User: The target is a bacterial TfoX N-terminal domain-containing protein.

Target sequence: MAYDEGLEVRIEEALAGREVTKKQMFGGLCFLDRGNMLCGIVKDGRLMLRVGKEAYESVLARPQVVKMDFTGKPMTGLVYIEPAGFEEDRDLKAWLELGLAFTGSLPDK

Starting nanobody, numbered sequentially along the chain: QLQLVESGGGLVQAGGSMRLSCAASRNLDDYITGWHRQAPGKQRELVAKIVFALEEYADSVKGRFTISRDNTKNTVYLQMNSLKVEDTAVYYCAAKDGFTGETYWGQGTQVTVSS

All structures and binding effects discussed here are inferred by computation, not observed.

Is the first trial, G101R in the binder's CDR3, predicted to be good or bad for binding?

Expert: Neither, so the starting sequence remains the working design. Neither glycine nor arginine makes a lasting contact with the target here, so the added charge appears to go unused.

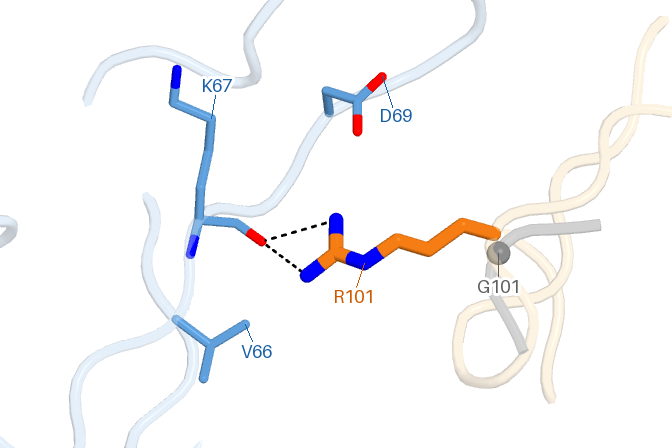
G101R near target Val66, Lys67 and Asp69, with the old side chain gray, the new one orange and target residues blue. Here and below, any dashes link polar atoms that lie close in one sampled model; the discussion ignores those that don't recur across predictions.

User: Is F99Y, also in CDR3, expected to keep, gain or lose binding?

Expert: It is expected to keep it, and the working design is unchanged. Binder Phe99 rests against target Lys43. Tyrosine preserves the ring and that contact and also reaches target Phe26 and Gly27, without an evident benefit.

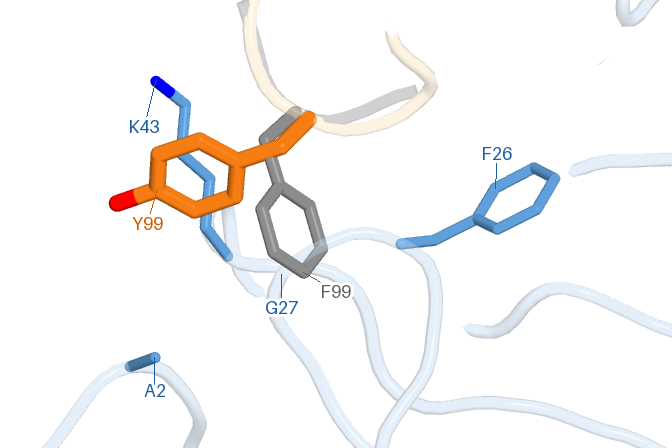
F99Y near target Phe26, Gly27 and Lys43, with the old binder laid onto the new pose.

User: Does I32V, in CDR1, lose or gain affinity relative to the working design?

Expert: It loses predicted affinity. Binder Ile32 sits against target Met68 and Phe70, and with valine the binder has no reliable placement. Valine is one carbon smaller and may underfill this hydrophobic patch.

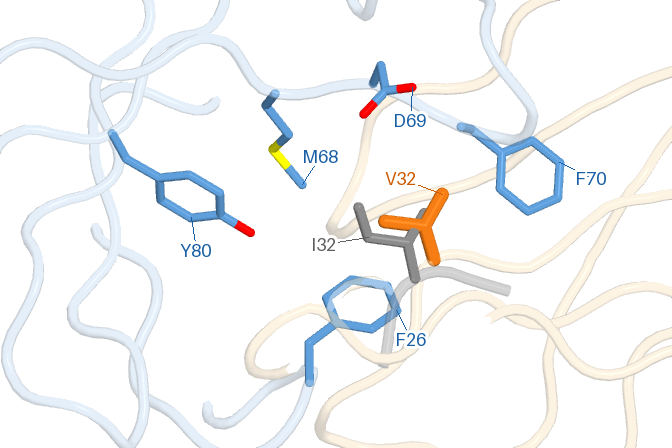
I32V with target Met68, Asp69 and Phe70.

User: Where does F52R, in CDR2, land relative to the working design?

Expert: Below it in the predictions. Binder Phe52 nestles among target Met25, Phe26, Cys30, Met37 and Met48. The arginine variant finds no convincing fit, plausibly because burying a charge among these nonpolar side chains is costly.

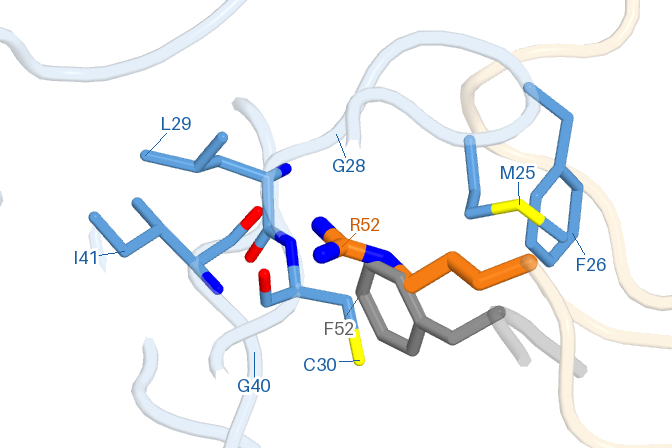
F52R laid onto the earlier design's pose, near target Met25, Phe26 and Cys30.

User: Does L54I, in CDR2, reduce the binder's affinity?

Expert: No, it raises predicted affinity, and Ile54 enters the working design. Leucine touches target Met37, Arg50 and Leu78, while isoleucine keeps only the last two. Elsewhere, binder Glu56 gains packing against target Thr76, and binder Phe99 against target Val42. Branching closer to the backbone may let the binder settle differently, though the residue's own contacts do not explain the gain.

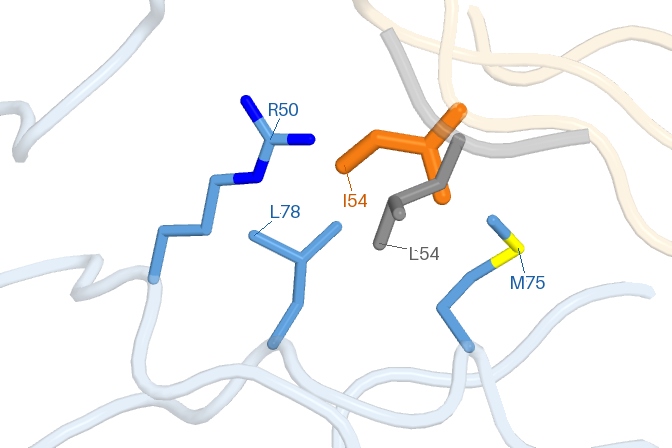
L54I near target Arg50, Met75 and Leu78, with the old binder laid onto the new pose.

User: Is G98R, in CDR3, good or bad for binding?

Expert: Bad, the predictions say. The backbone of binder Gly98 hydrogen-bonds to target Tyr80, whereas arginine bonds to the backbone of target Phe26. Binder Ile32 also loses target Met68, among other shifts, so the new bond may come at the expense of the surrounding fit.

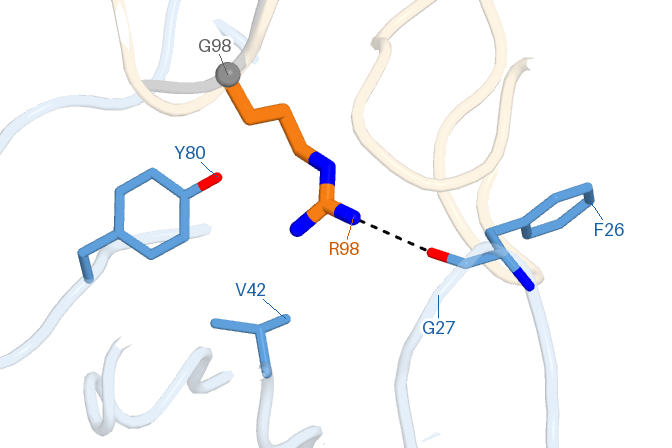
G98R near target Phe26, Gly27 and Tyr80, with the old binder laid onto the new pose.

User: Should I expect E56V, in CDR2, to keep, gain or lose binding?

Expert: Expect a large loss. Binder Glu56 lies against target Thr76 and hydrogen-bonds to its backbone. Valine's short, nonpolar side chain cannot make that bond, which may be why the variant has no well-defined position on the target.

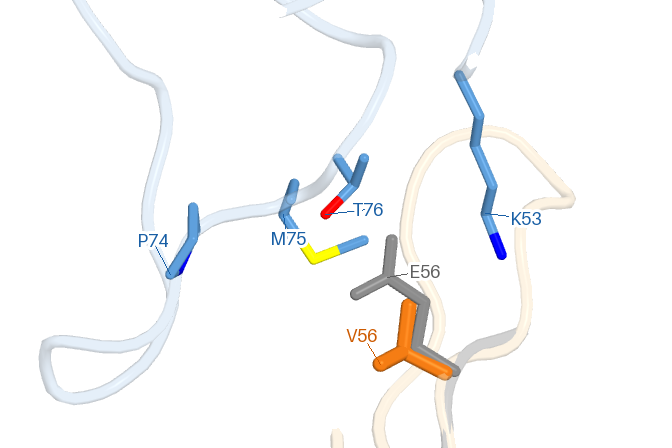
E56V laid onto the earlier design's pose, near target Pro74, Met75 and Thr76.

User: Does affinity rise or fall with I32L?

Expert: It is predicted to fall. In the working design, binder Ile32 touches target Met68, Phe70 and Met75. Leucine keeps the first two but trades Met75 for target Phe26. The two side chains are equal in size and similarly hydrophobic, so shape seems to matter here.

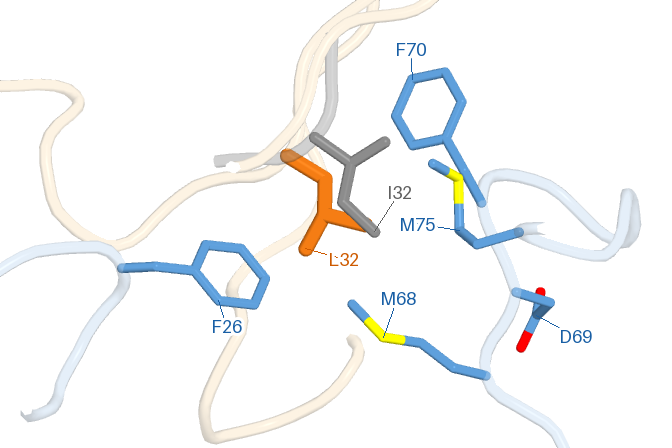
I32L with target Phe26, Met68, Phe70 and Met75.

User: How does D30L, in CDR1, compare with the working design?

Expert: It is predicted to land below it. Binder Asp30 leans on target Phe26 and hydrogen-bonds to the backbone of that residue and of neighboring Gly27. With leucine, the binder's placement becomes uncertain, probably because the side chain has no oxygens to accept those bonds.

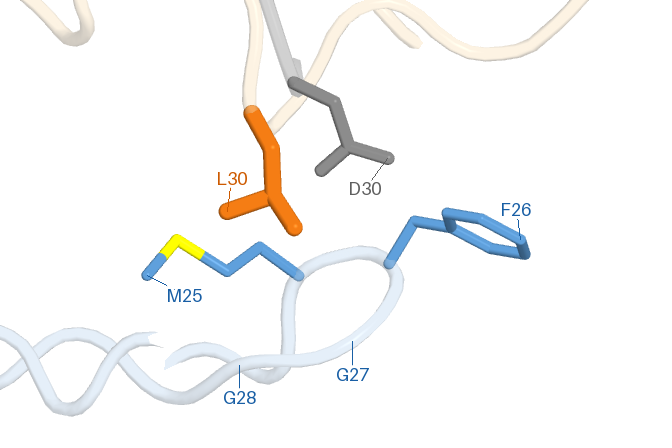
D30L with target Met25, Phe26, Gly27 and Gly28.

User: Do D30W and I32L together reduce affinity?

Expert: Yes, they reduce predicted affinity, and no dependable complex emerges. Tryptophan removes the carboxylate that holds the target's Phe26 and Gly27 backbone, while leucine reshapes the side chain facing target Met68, Phe70 and Met75. I32L is unfavorable alone, so this trial cannot show how much tryptophan contributes.

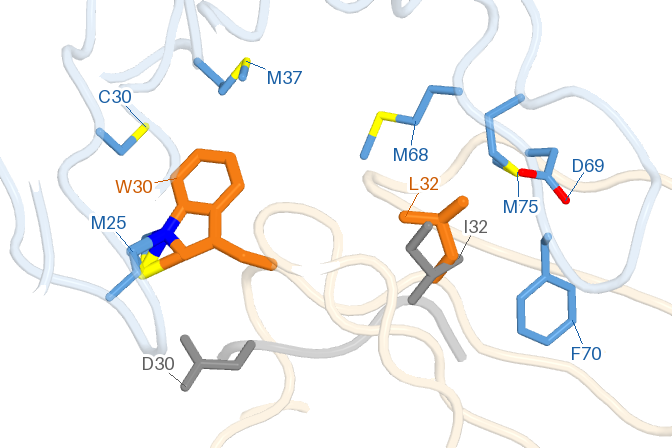
D30W and I32L with target Met25, Met68, Phe70 and Met75.

User: Good or bad for binding: I32A with F99Y?

Expert: Very bad in the predictions, which leave the binding arrangement unresolved. Alanine removes most of the side chain that meets target Met68, Phe70 and Met75. Tyrosine adds a hydroxyl to a ring now touching target Phe26, Gly27, Val42 and Lys43. The earlier single replacements make alanine the likelier cause, but it is not tested alone.

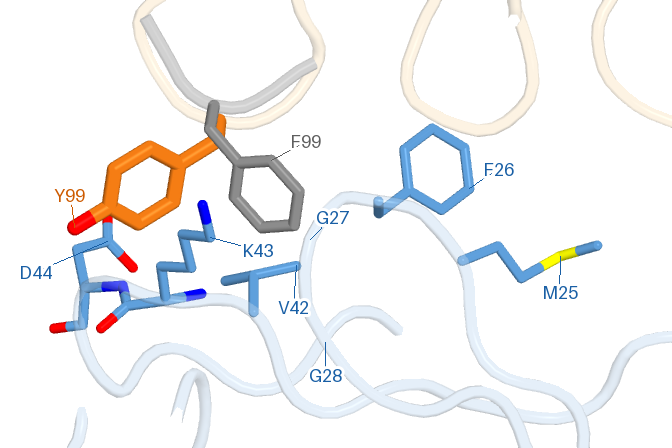
F99Y with target Phe26, Gly27, Val42 and Lys43.

User: Is G98L with G101R likely to keep, gain or lose binding?

Expert: It is predicted to gain binding, and both replacements join Ile54 in the working design. Binder Leu98 retains the backbone hydrogen bond to target Tyr80 and adds hydrophobic contact with target Met68. Binder Arg101, where glycine has no steady partner, forms a salt bridge with target Asp44, though it also approaches the like-charged target Arg46. Farther away, binder Asp29 pairs with target Lys23. G101R is neutral in the starting design, which hints at a role for leucine, but the gain belongs to the pair.

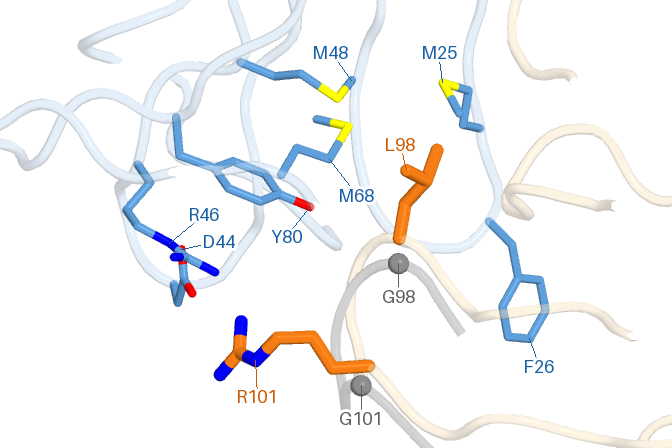
G98L and G101R with target Asp44, Arg46, Met68 and Tyr80.

User: Does R101Y lose or gain affinity relative to that design?

Expert: It gains a great deal of predicted affinity, and Tyr101 is carried forward. The salt bridge to target Asp44 goes, but so does the positive charge beside target Arg46. Tyrosine instead hydrogen-bonds to Arg46 and lies against both it and target Tyr80. Turning a likely repulsion into a close fit seems to outweigh both the lost bridge and a loosening of binder Glu56 from target Thr76.

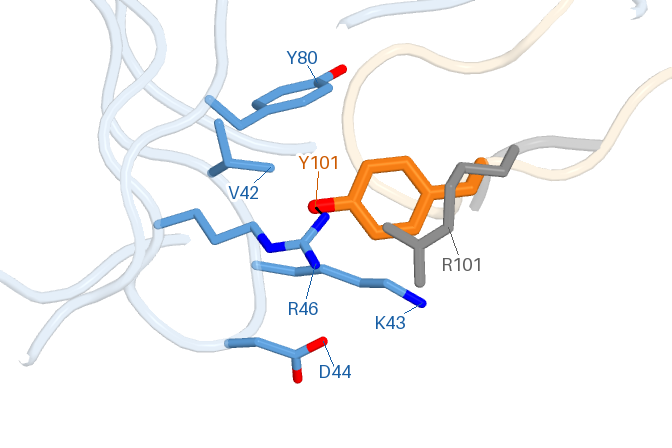
R101Y with target Asp44, Arg46 and Tyr80.

User: Where does F99Y with Y101G land relative to the working design?

Expert: Far below it, by prediction. Glycine gives up binder Tyr101's contacts with target Arg46 and Tyr80. Binder Phe99 by now touches target Met25, Gly27, Gly28, Val42 and Met48, whereas Tyr99 meets only target Gly27 and Lys43. Binder Leu98 also loses its backbone bond to target Tyr80. Much of CDR3's hold appears to slip, and either replacement could contribute.

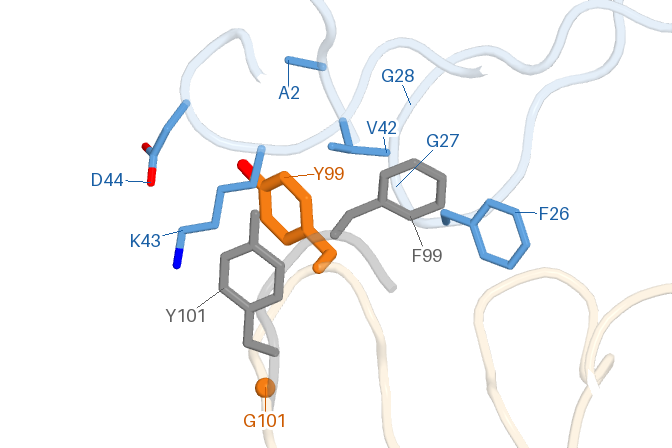
F99Y and Y101G with target Gly27, Gly28, Val42 and Lys43.

User: Does T100S with Y101R, both in CDR3, reduce affinity?

Expert: Yes, predicted affinity drops sharply. Binder Thr100 only grazes target Lys43, and serine has no persistent contact. Arginine loses tyrosine's hold on target Arg46 and Tyr80 and this time finds no stable partner. The direct comparison of these two residues at position 101 suggests that Y101R accounts for much of the drop, while serine's effect is unknown.

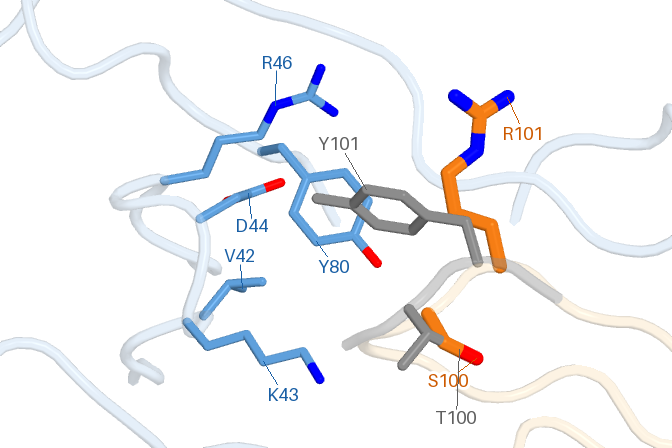
T100S and Y101R with target Lys43, Asp44, Arg46 and Tyr80.

User: Is I54Y good or bad for binding?

Expert: It is predicted to be bad, so isoleucine stays. Binder Ile54 fits against target Arg50, Met75 and Leu78. Tyrosine keeps the first two but exchanges Leu78 for target Phe102, suggesting that a long ring suits this spot less well than a compact aliphatic group.

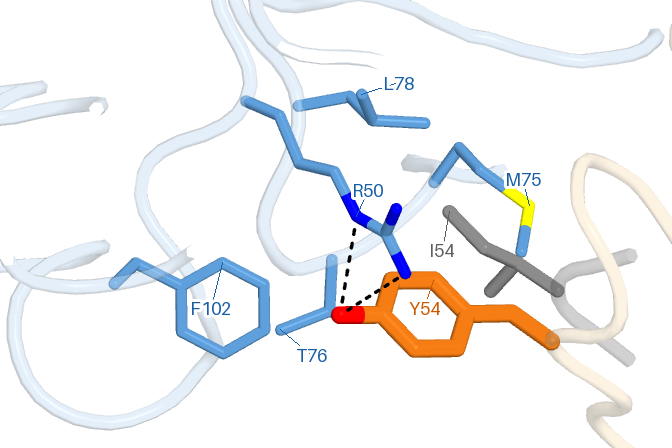
I54Y with target Arg50, Met75, Leu78 and Phe102.

User: Which design comes out best overall?

Expert: The one carrying L54I, G98L and G101Y, which is predicted to bind far better than the start.

Its sequence is: QLQLVESGGGLVQAGGSMRLSCAASRNLDDYITGWHRQAPGKQRELVAKIVFAIEEYADSVKGRFTISRDNTKNTVYLQMNSLKVEDTAVYYCAAKDLFTYETYWGQGTQVTVSS

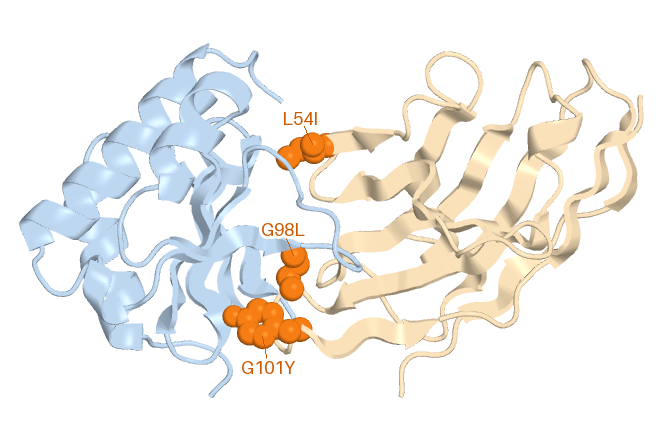
The whole final complex, with the target pale blue, the binder pale orange and side chains that differ from the start as orange spheres.

User: What does this target want from a binder?

Expert: The predictions favor well-shaped hydrophobic side chains against its methionine-rich surface. Binder Ile32 covers target Met68, Phe70 and Met75, binder Phe52 meets target Cys30, Met37 and Met48, and binder Ile54 lies on target Arg50, Met75 and Leu78. Binder His36, Leu46, Lys49, Ala94 and Lys96 also surround target Phe70, though no trial varies them.

In CDR3, they favor tyrosine at 101, offering a ring and a hydrogen bond to target Arg46. Alongside it, Leu98 and Phe99 supply nonpolar contact with target Met48, although their individual advantages are less certain. Around this packing, the favored design keeps carboxylates at binder positions 30 and 56 to bond with the backbone of target loops.

The predictions argue against shrinking or rebranching Ile32, putting arginine at 52 or 98, enlarging 54 to tyrosine, swapping Asp30 or Glu56 for nonpolar residues, and giving up Tyr101.